The target is a DUF302 domain-containing protein from Sinorhizobium: MVPSDLENGIASHLSFEQTLARLLHGITRRHLKIFATIDFAADAGSVGMDLRPTAIIIFGNPTIGTHLLQDVQTSALDLPLKVLVYQDSRGEIWITHIDPVTIAERHGLGPEARQAAALMRQLLIELAAEAASR

The starting design is a 74-residue minibinder: MSAREEVRERIEELEELIEQLEAQGLIPENVYAVLRFMVRGVKEEIEEGGDEELLEEFADDIERFFNRHFPEYQ

The two are predicted to dock like this:
């Protein structure tokens, strides 16, 4: 079944490349760390397969991230935050993410971590909105 | 020269430097991937007639990210 977190997605009015770059700009402007990017379509191409544009940006604040892992170390399975940009079968560009509050609940993180998760949720909403339109 | 053309020149010069560093094996893969995405996106913004103030902000962001990892090239 599709997880409820897919309901957090918004459509972008920009190209895949513009949307992805604007997310990177928004993250950089906030002085957040980009841990990695994964370009799944490029990876598919490297093994001779086709995939519509699909990429994730893995990013966060190492200080906050360390506090969360000190609370419940297994939350490293879902953190740092990831934002996904992809093109669907109709050619539309989407930005989505797993809800950080759901992540905090899944791992049984404490009250301070749940407050951080709510702020992380707002951050993702703001980043996505900035990247989705001119 | 227009502001849009000045941003284009800044980005093209930075792109050349990034590619030279990559060819020399001097950029970590994760840093290179970010720079490539940012450059590609800004170039599309320029071609689609993006807002000049926003284009300047994007160019500044790319340079700031680059300078953080390569302060000797500022």
């Amino acid at each position: 079944m599709v997880p409820s977190d897919l309901e957090n997605g918004i459509a972008s009015h920009l190209s895949f490349e513009q949307t992805l770059a604007r997310l990177l700009h928004g993250i950089t402007r906030r002085h957040l760390k980009i841990f990695a990017t994964i370009d799944f379509a490029a990876d598919a191409g490297s093994v001779g397969m086709d995939l519509r544009p699909t990429a994730i940006i893995i990013f966060g604040n190492p200080t906050i991230g360390t506090h969360l892992l000190q609370d419940v170390q297994t939350s490293a399975l879902d953190l740092p935050l990831k934002v996904l940009v992809y093109q669907d079968s109709r050619g539309e560009i989407w930005i989505t993410h797993i809800d950080p509050v759901t992540i905090a609940e899944r791992h049984g993180l404490g009250p301070e971590a749940r407050q951080a998760a709510a702020l992380m949720r707002q951050l993702l909403i703001e980043l996505a909105a900035e990247a989705a339109s001119r | 020269m227009s502001a849009r053309e000045e941003v284009r020149e800044r980005i093209e010069e930075l792109e050349e430097l990034i590619e030279q560093l990559e060819a020399q094996g001097l950029i970590p893969e994760n840093v290179y991937a970010v720079l490539r995405f940012m450059v590609r996106g800004v170039k599309e913004e320029i071609e689609e007639g993006g807002d000049e103030e926003l284009l300047e902000e994007f160019a500044d962001d790319i340079e700031r990210f680059f300078n953080r990892h390569f302060p000797e090239y500022q």

The site centers on a target helix carrying E17, Q18, L20, A21, R22, L24, H25, T28 and R29, with strand residues such as I34 and T37 and loop residues S15 and R134 nearby. The binder meets it with its second and third helices. All structures and effects on binding here are a prediction model's best guesses, and none is measured.

## Positions 37 and 40

What does F37L/R40M do to the binder's second helix? F37 packs against target L20, L24 and D39, and R40 against target E17. Predicted binding is weaker. Leucine keeps L20 and L24 but loses D39, while methionine only grazes E17. Lost packing or lost positive charge beside E17 could be responsible.

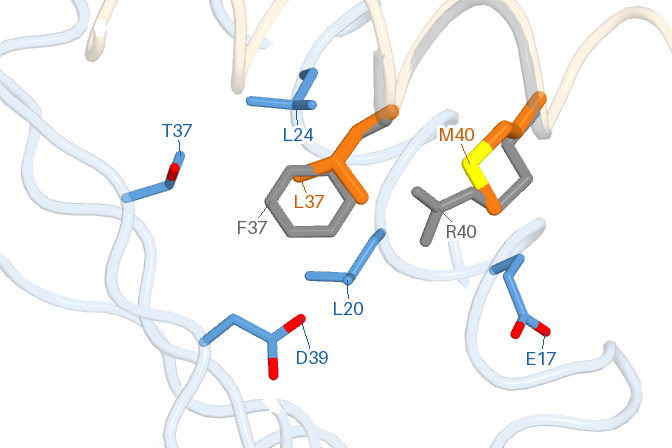
F37L/R40M near target E17, L20, L24 and D39, with old side chains gray, new ones orange and target residues blue. The close-ups each come from a single predicted structure, whose polar contacts are dashed; the description keeps to bonds found in a majority of the models.

## Positions 48 and 61

How does E48F/D61N fare? E48 hydrogen-bonds to target Q18 and pairs with R134, while D61 bonds to target H25 and pairs with R29. The variant is predicted to bind worse. Asparagine bonds to H25 and T28, but phenylalanine finds no steady partner. Binder E45 and E57 also lose salt bridges, so the cost may be spread widely.

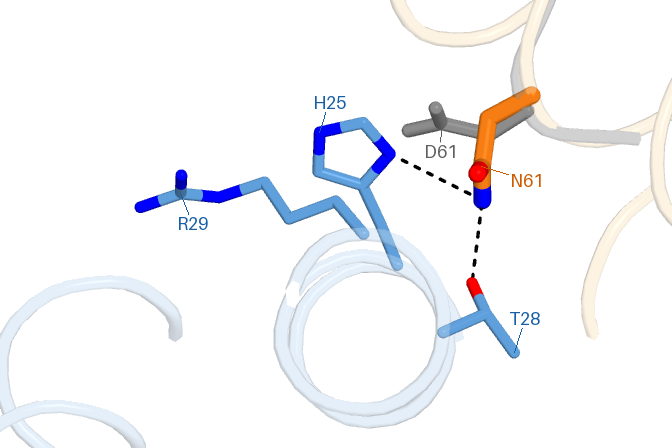
D61N beside target H25, T28 and R29.

## Position 45

Can threonine serve in E45T? This second-helix glutamate lies against target Q18 and forms salt bridges with R22 and R134. By the model, the variant is less likely to bind. Threonine hardly reaches Q18 and pairs with neither arginine, probably because it is both short and neutral.

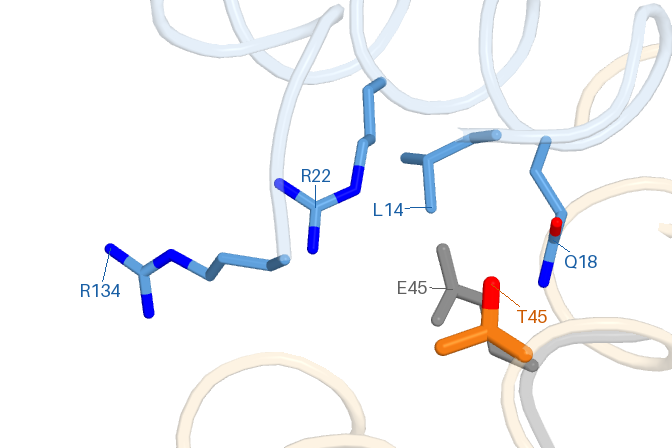
E45T with target Q18, R22 and R134.

## Positions 34 and 45

What about V34I/E45R? Binder V34, in the second helix, packs against target L24 and I34, while E45 pairs with the target's R22 and R134. Predicted binding is far weaker, and the model cannot place the binder reliably. Repulsion between arginines is plausible, though this pair alone cannot assign the blame.

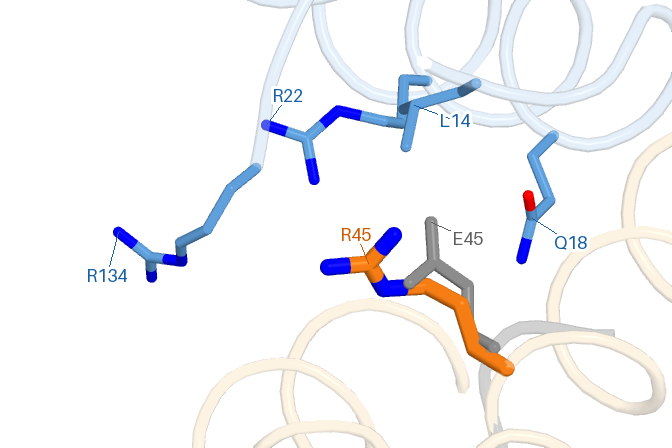
E45R with target Q18, R22 and R134.

## Positions 44 and 45

What if two acids become amides, in E44Q/E45Q? E44 bonds to target S15, packs against Q18 and sits near the like-charged E17; E45 holds its salt bridges. The variant is much less likely to bind, by the model, and has no dependable docked position. Any relief of repulsion from E17 seems outweighed by the loss of the carboxylates.

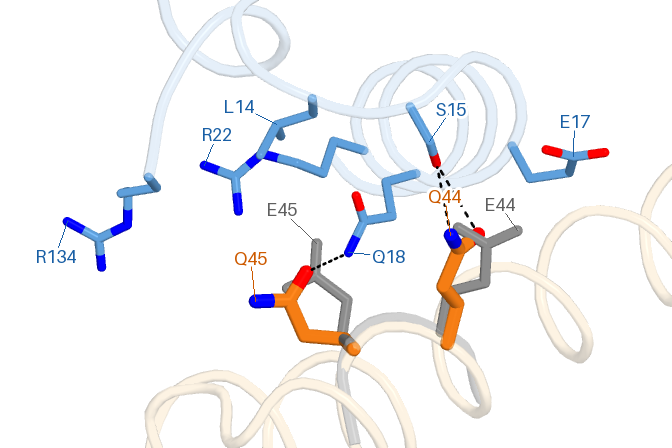
E44Q/E45Q among target S15, E17, Q18, R22 and R134.

## Position 44

And E44T by itself? The glutamate it replaces bonds to target S15, close to acidic E17. This variant is predicted to bind worse. Threonine still touches Q18 but loses S15, and binder F37, M38 and E45 shed contacts too. Glutamate's reach to S15 may help seat the helix.

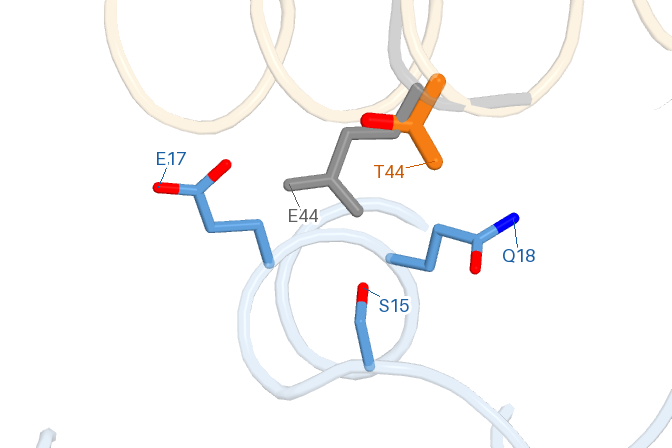
E44T beside target S15, E17 and Q18.

## Position 50

What does a large ring do in a binder loop, with G50Y? The glycine only brushes target R134. Predicted binding weakens. Tyrosine packs against R134, but binder E45 loses its salt bridge to that residue. The ring may compete for the arginine, or the loop may need glycine's flexibility.

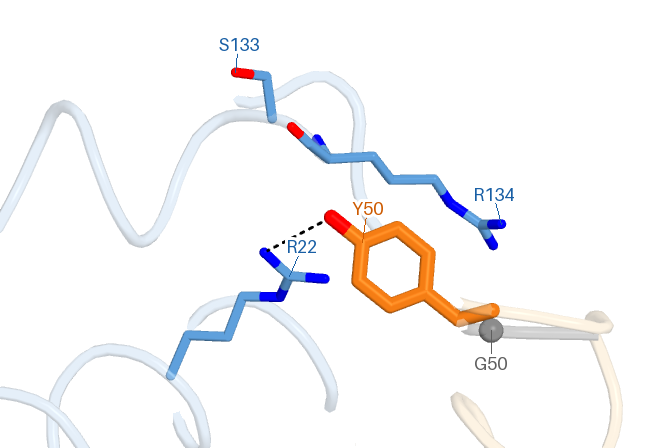
G50Y near target R22, S133 and R134.

## Position 61

Does an extra carbon matter in D61E? This third-helix aspartate packs against and bonds to target H25, and pairs with R29. Predicted binding is about the same, so the current lead stays. Glutamate still packs against H25 but bonds to T28 instead, which perhaps offsets the lost pairing with R29.

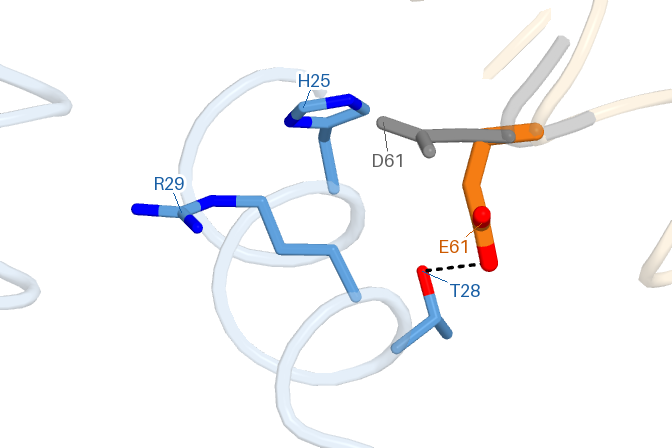
D61E beside target H25, T28 and R29.

## Positions 41 and 68

What comes of G41I/R68Q? G41, in the second helix, lightly touches target E17, Q18 and A21; R68, in the third, has no steady partner. The variant is predicted to bind far worse, with no trustworthy placement. Suspicion falls on position 41, which faces the target.

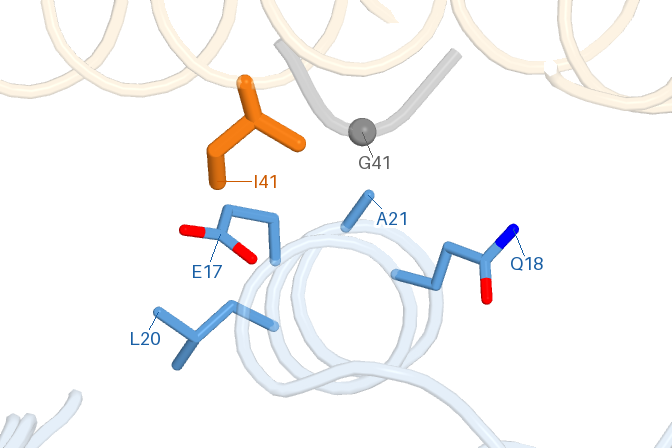
G41I facing target E17, Q18, L20 and A21.

## Position 41

What does G41I do alone, at that same spot opposite target E17, Q18 and A21? Predicted binding is again much weaker and the placement uncertain, so this mutation suffices for the damage. Glycine probably lets the two helices approach closely, leaving no room for a branched side chain.

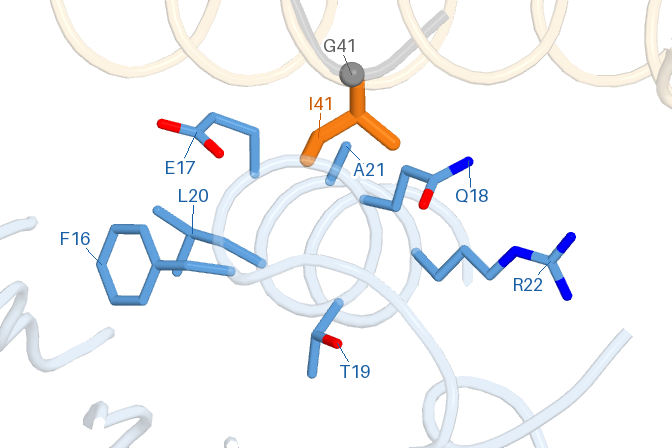
G41I laid onto the current lead's pose, by target E17, Q18, L20 and A21.

## Position 34

How does V34I behave alone? The valine rests against target L24 and I34. Predicted binding is stronger, and this variant becomes the current lead. The new isoleucine keeps target I34 but leaves L24, while binder F37 gains target A55 and E57 bonds to H25. The extra carbon may subtly reseat the binder. It also points to E45R as the likely culprit in the earlier pair.

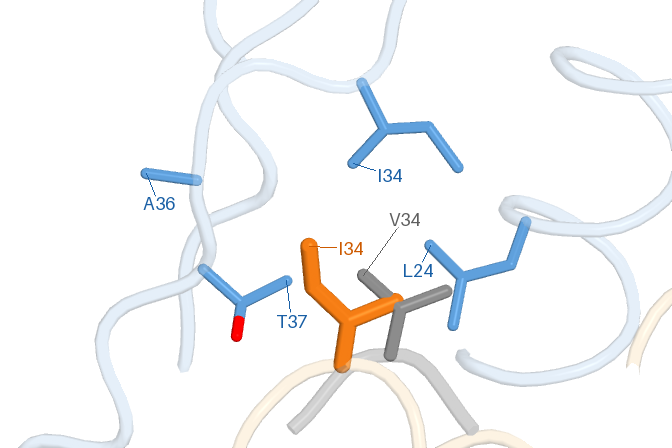
Binder V34I near target L24, I34, A36 and T37.

## Position 42

What does a hydroxyl bring in V42T? This second-helix valine makes only glancing contact with target A21. The variant is predicted to bind better and takes over as the current lead. Threonine hydrogen-bonds to target H25 as binder E57 lets go of it, and M38 and D61 regain packing there. It likely helps by adding a polar partner at nearly valine's size.

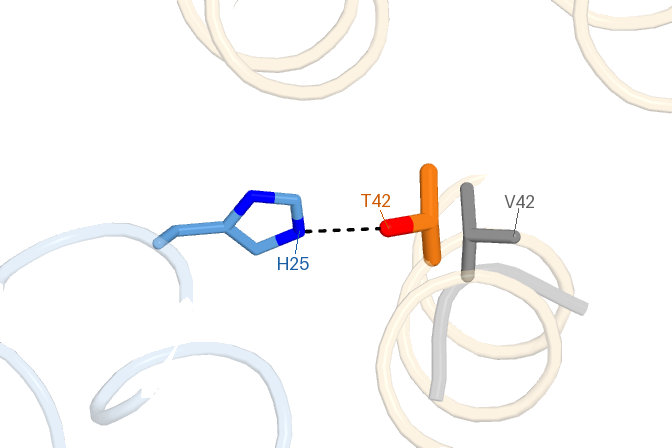
V42T beside target H25.

## Positions 34 and 37

Where does I34V/F37Y leave us? Binder I34 touches target I34, and F37 covers target L20, L24, T37 and D39. Predicted binding is essentially unchanged, and neither mutation is kept. Valine regains L24, while tyrosine bonds to D39 and loses T37. Opposing effects may cancel, but the pair cannot show that.

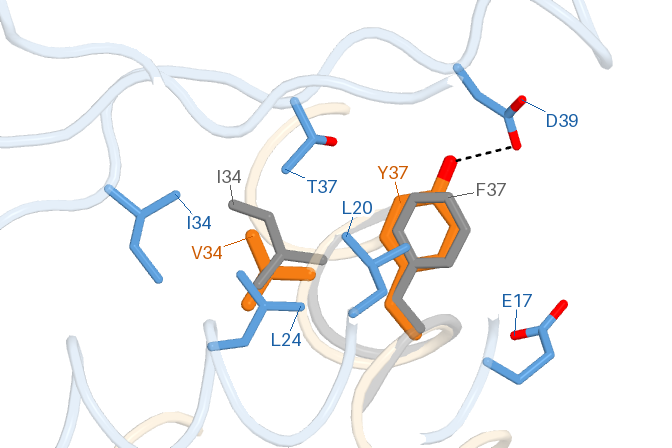
Binder I34V/F37Y with target L20, L24, I34, T37 and D39.

## A shorter acid at 45

What happens with E45D? In the current lead, E45 packs against target Q18 and pairs with R22. The model finds this variant less likely to bind. Aspartate keeps the salt bridge and trades the packing for a hydrogen bond to Q18. Charge alone thus seems insufficient, and glutamate's length probably counts too.

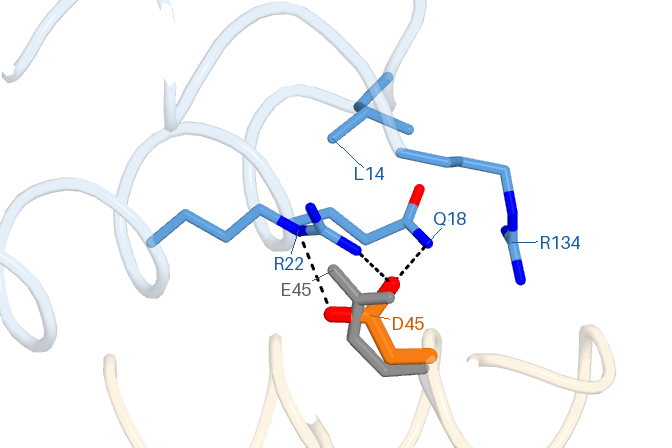
E45D with target Q18, R22 and R134.

## Positions 37 and 68

What follows from F37I/R68Q? F37 lies over target L20, L24, T37 and D39, and R68 now just skims target L32. Predicted binding is stronger, and both mutations enter the current lead. Isoleucine gives up D39 but adds A21, binder I34 regains target L24, and glutamine has no lasting contact. A snugger hydrophobic fit is plausible, although neither mutation is tested alone.

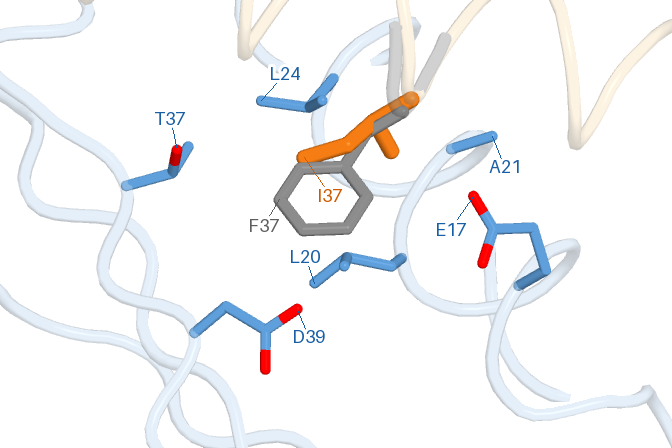
F37I among target L20, A21, L24, T37 and D39.

## Position 57

What does E57Q change in the third helix? The glutamate forms a salt bridge with target R29. Predicted binding holds about level, and the current lead stands. Glutamine packs against R29 instead, suggesting that this charge pair adds little.

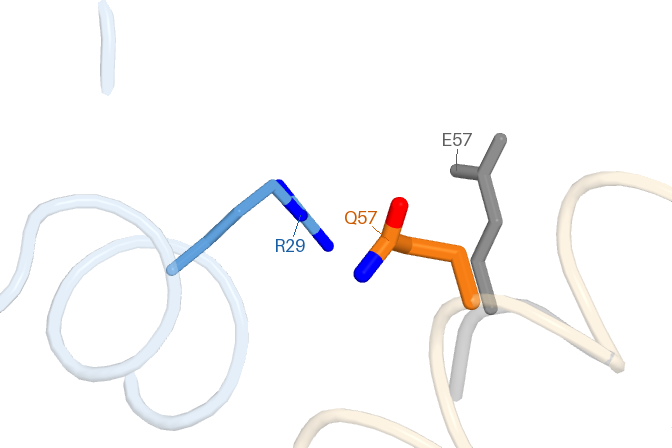
E57Q beside target R29.

## Position 65

And a hydroxyl on the ring, with F65Y? This third-helix phenylalanine lightly brushes target T28 and I34. The variant is predicted to bind about as well, and is not carried forward. Tyrosine makes the same faint contacts, so its hydroxyl apparently finds no partner.

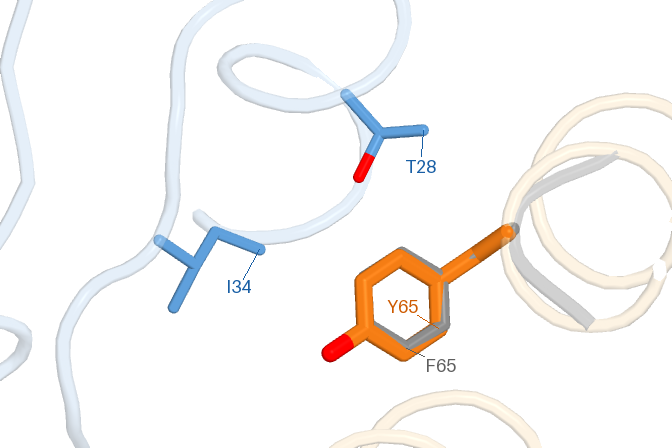
F65Y near target T28 and I34.

## What the target wants

The best design carries V34I/F37I/V42T/R68Q. It is predicted to bind far better than the start, with a confidently modelled interface: MSAREEVRERIEELEELIEQLEAQGLIPENVYAILRIMVRGTKEEIEEGGDEELLEEFADDIERFFNQHFPEYQ

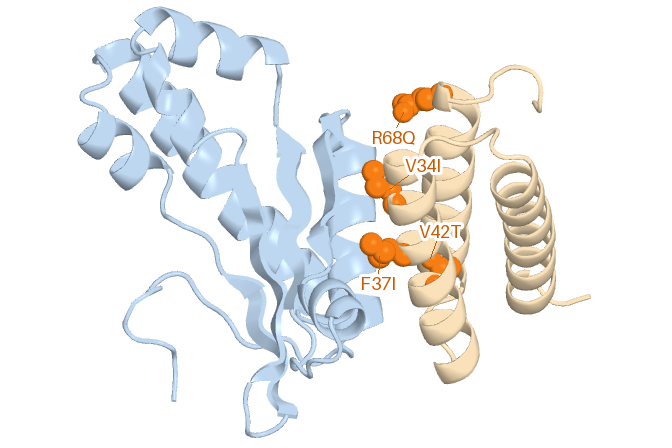
The final complex, with the target pale blue, the binder pale orange and side chains that differ from the start as orange spheres.

The predictions favor hydrophobic side chains at binder positions 34, 37 and 38, covering the target's patch around L20, A21, L24 and I34. Isoleucine suits 34 and, at least alongside R68Q, 37. They also favor surrounding target H25, with a small hydrogen-bonding threonine at 42, a bond from D61, and packing from M38, F58 and I62.

Toward the other end of the target helix, the model prefers glutamate at 44, reaching target S15, and at 45, packing against Q18 and pairing with R22. Binder R40 and E48 meet target E17 and Q18, though neither is mutated alone. There is more freedom in the third helix, where E57Q, D61E and F65Y make little predicted difference.

The predictions argue against bulk in place of the binder's glycines, above all at 41 and also at 50, against threonine at 44, and against shortening, neutralizing or reversing the acid at 45.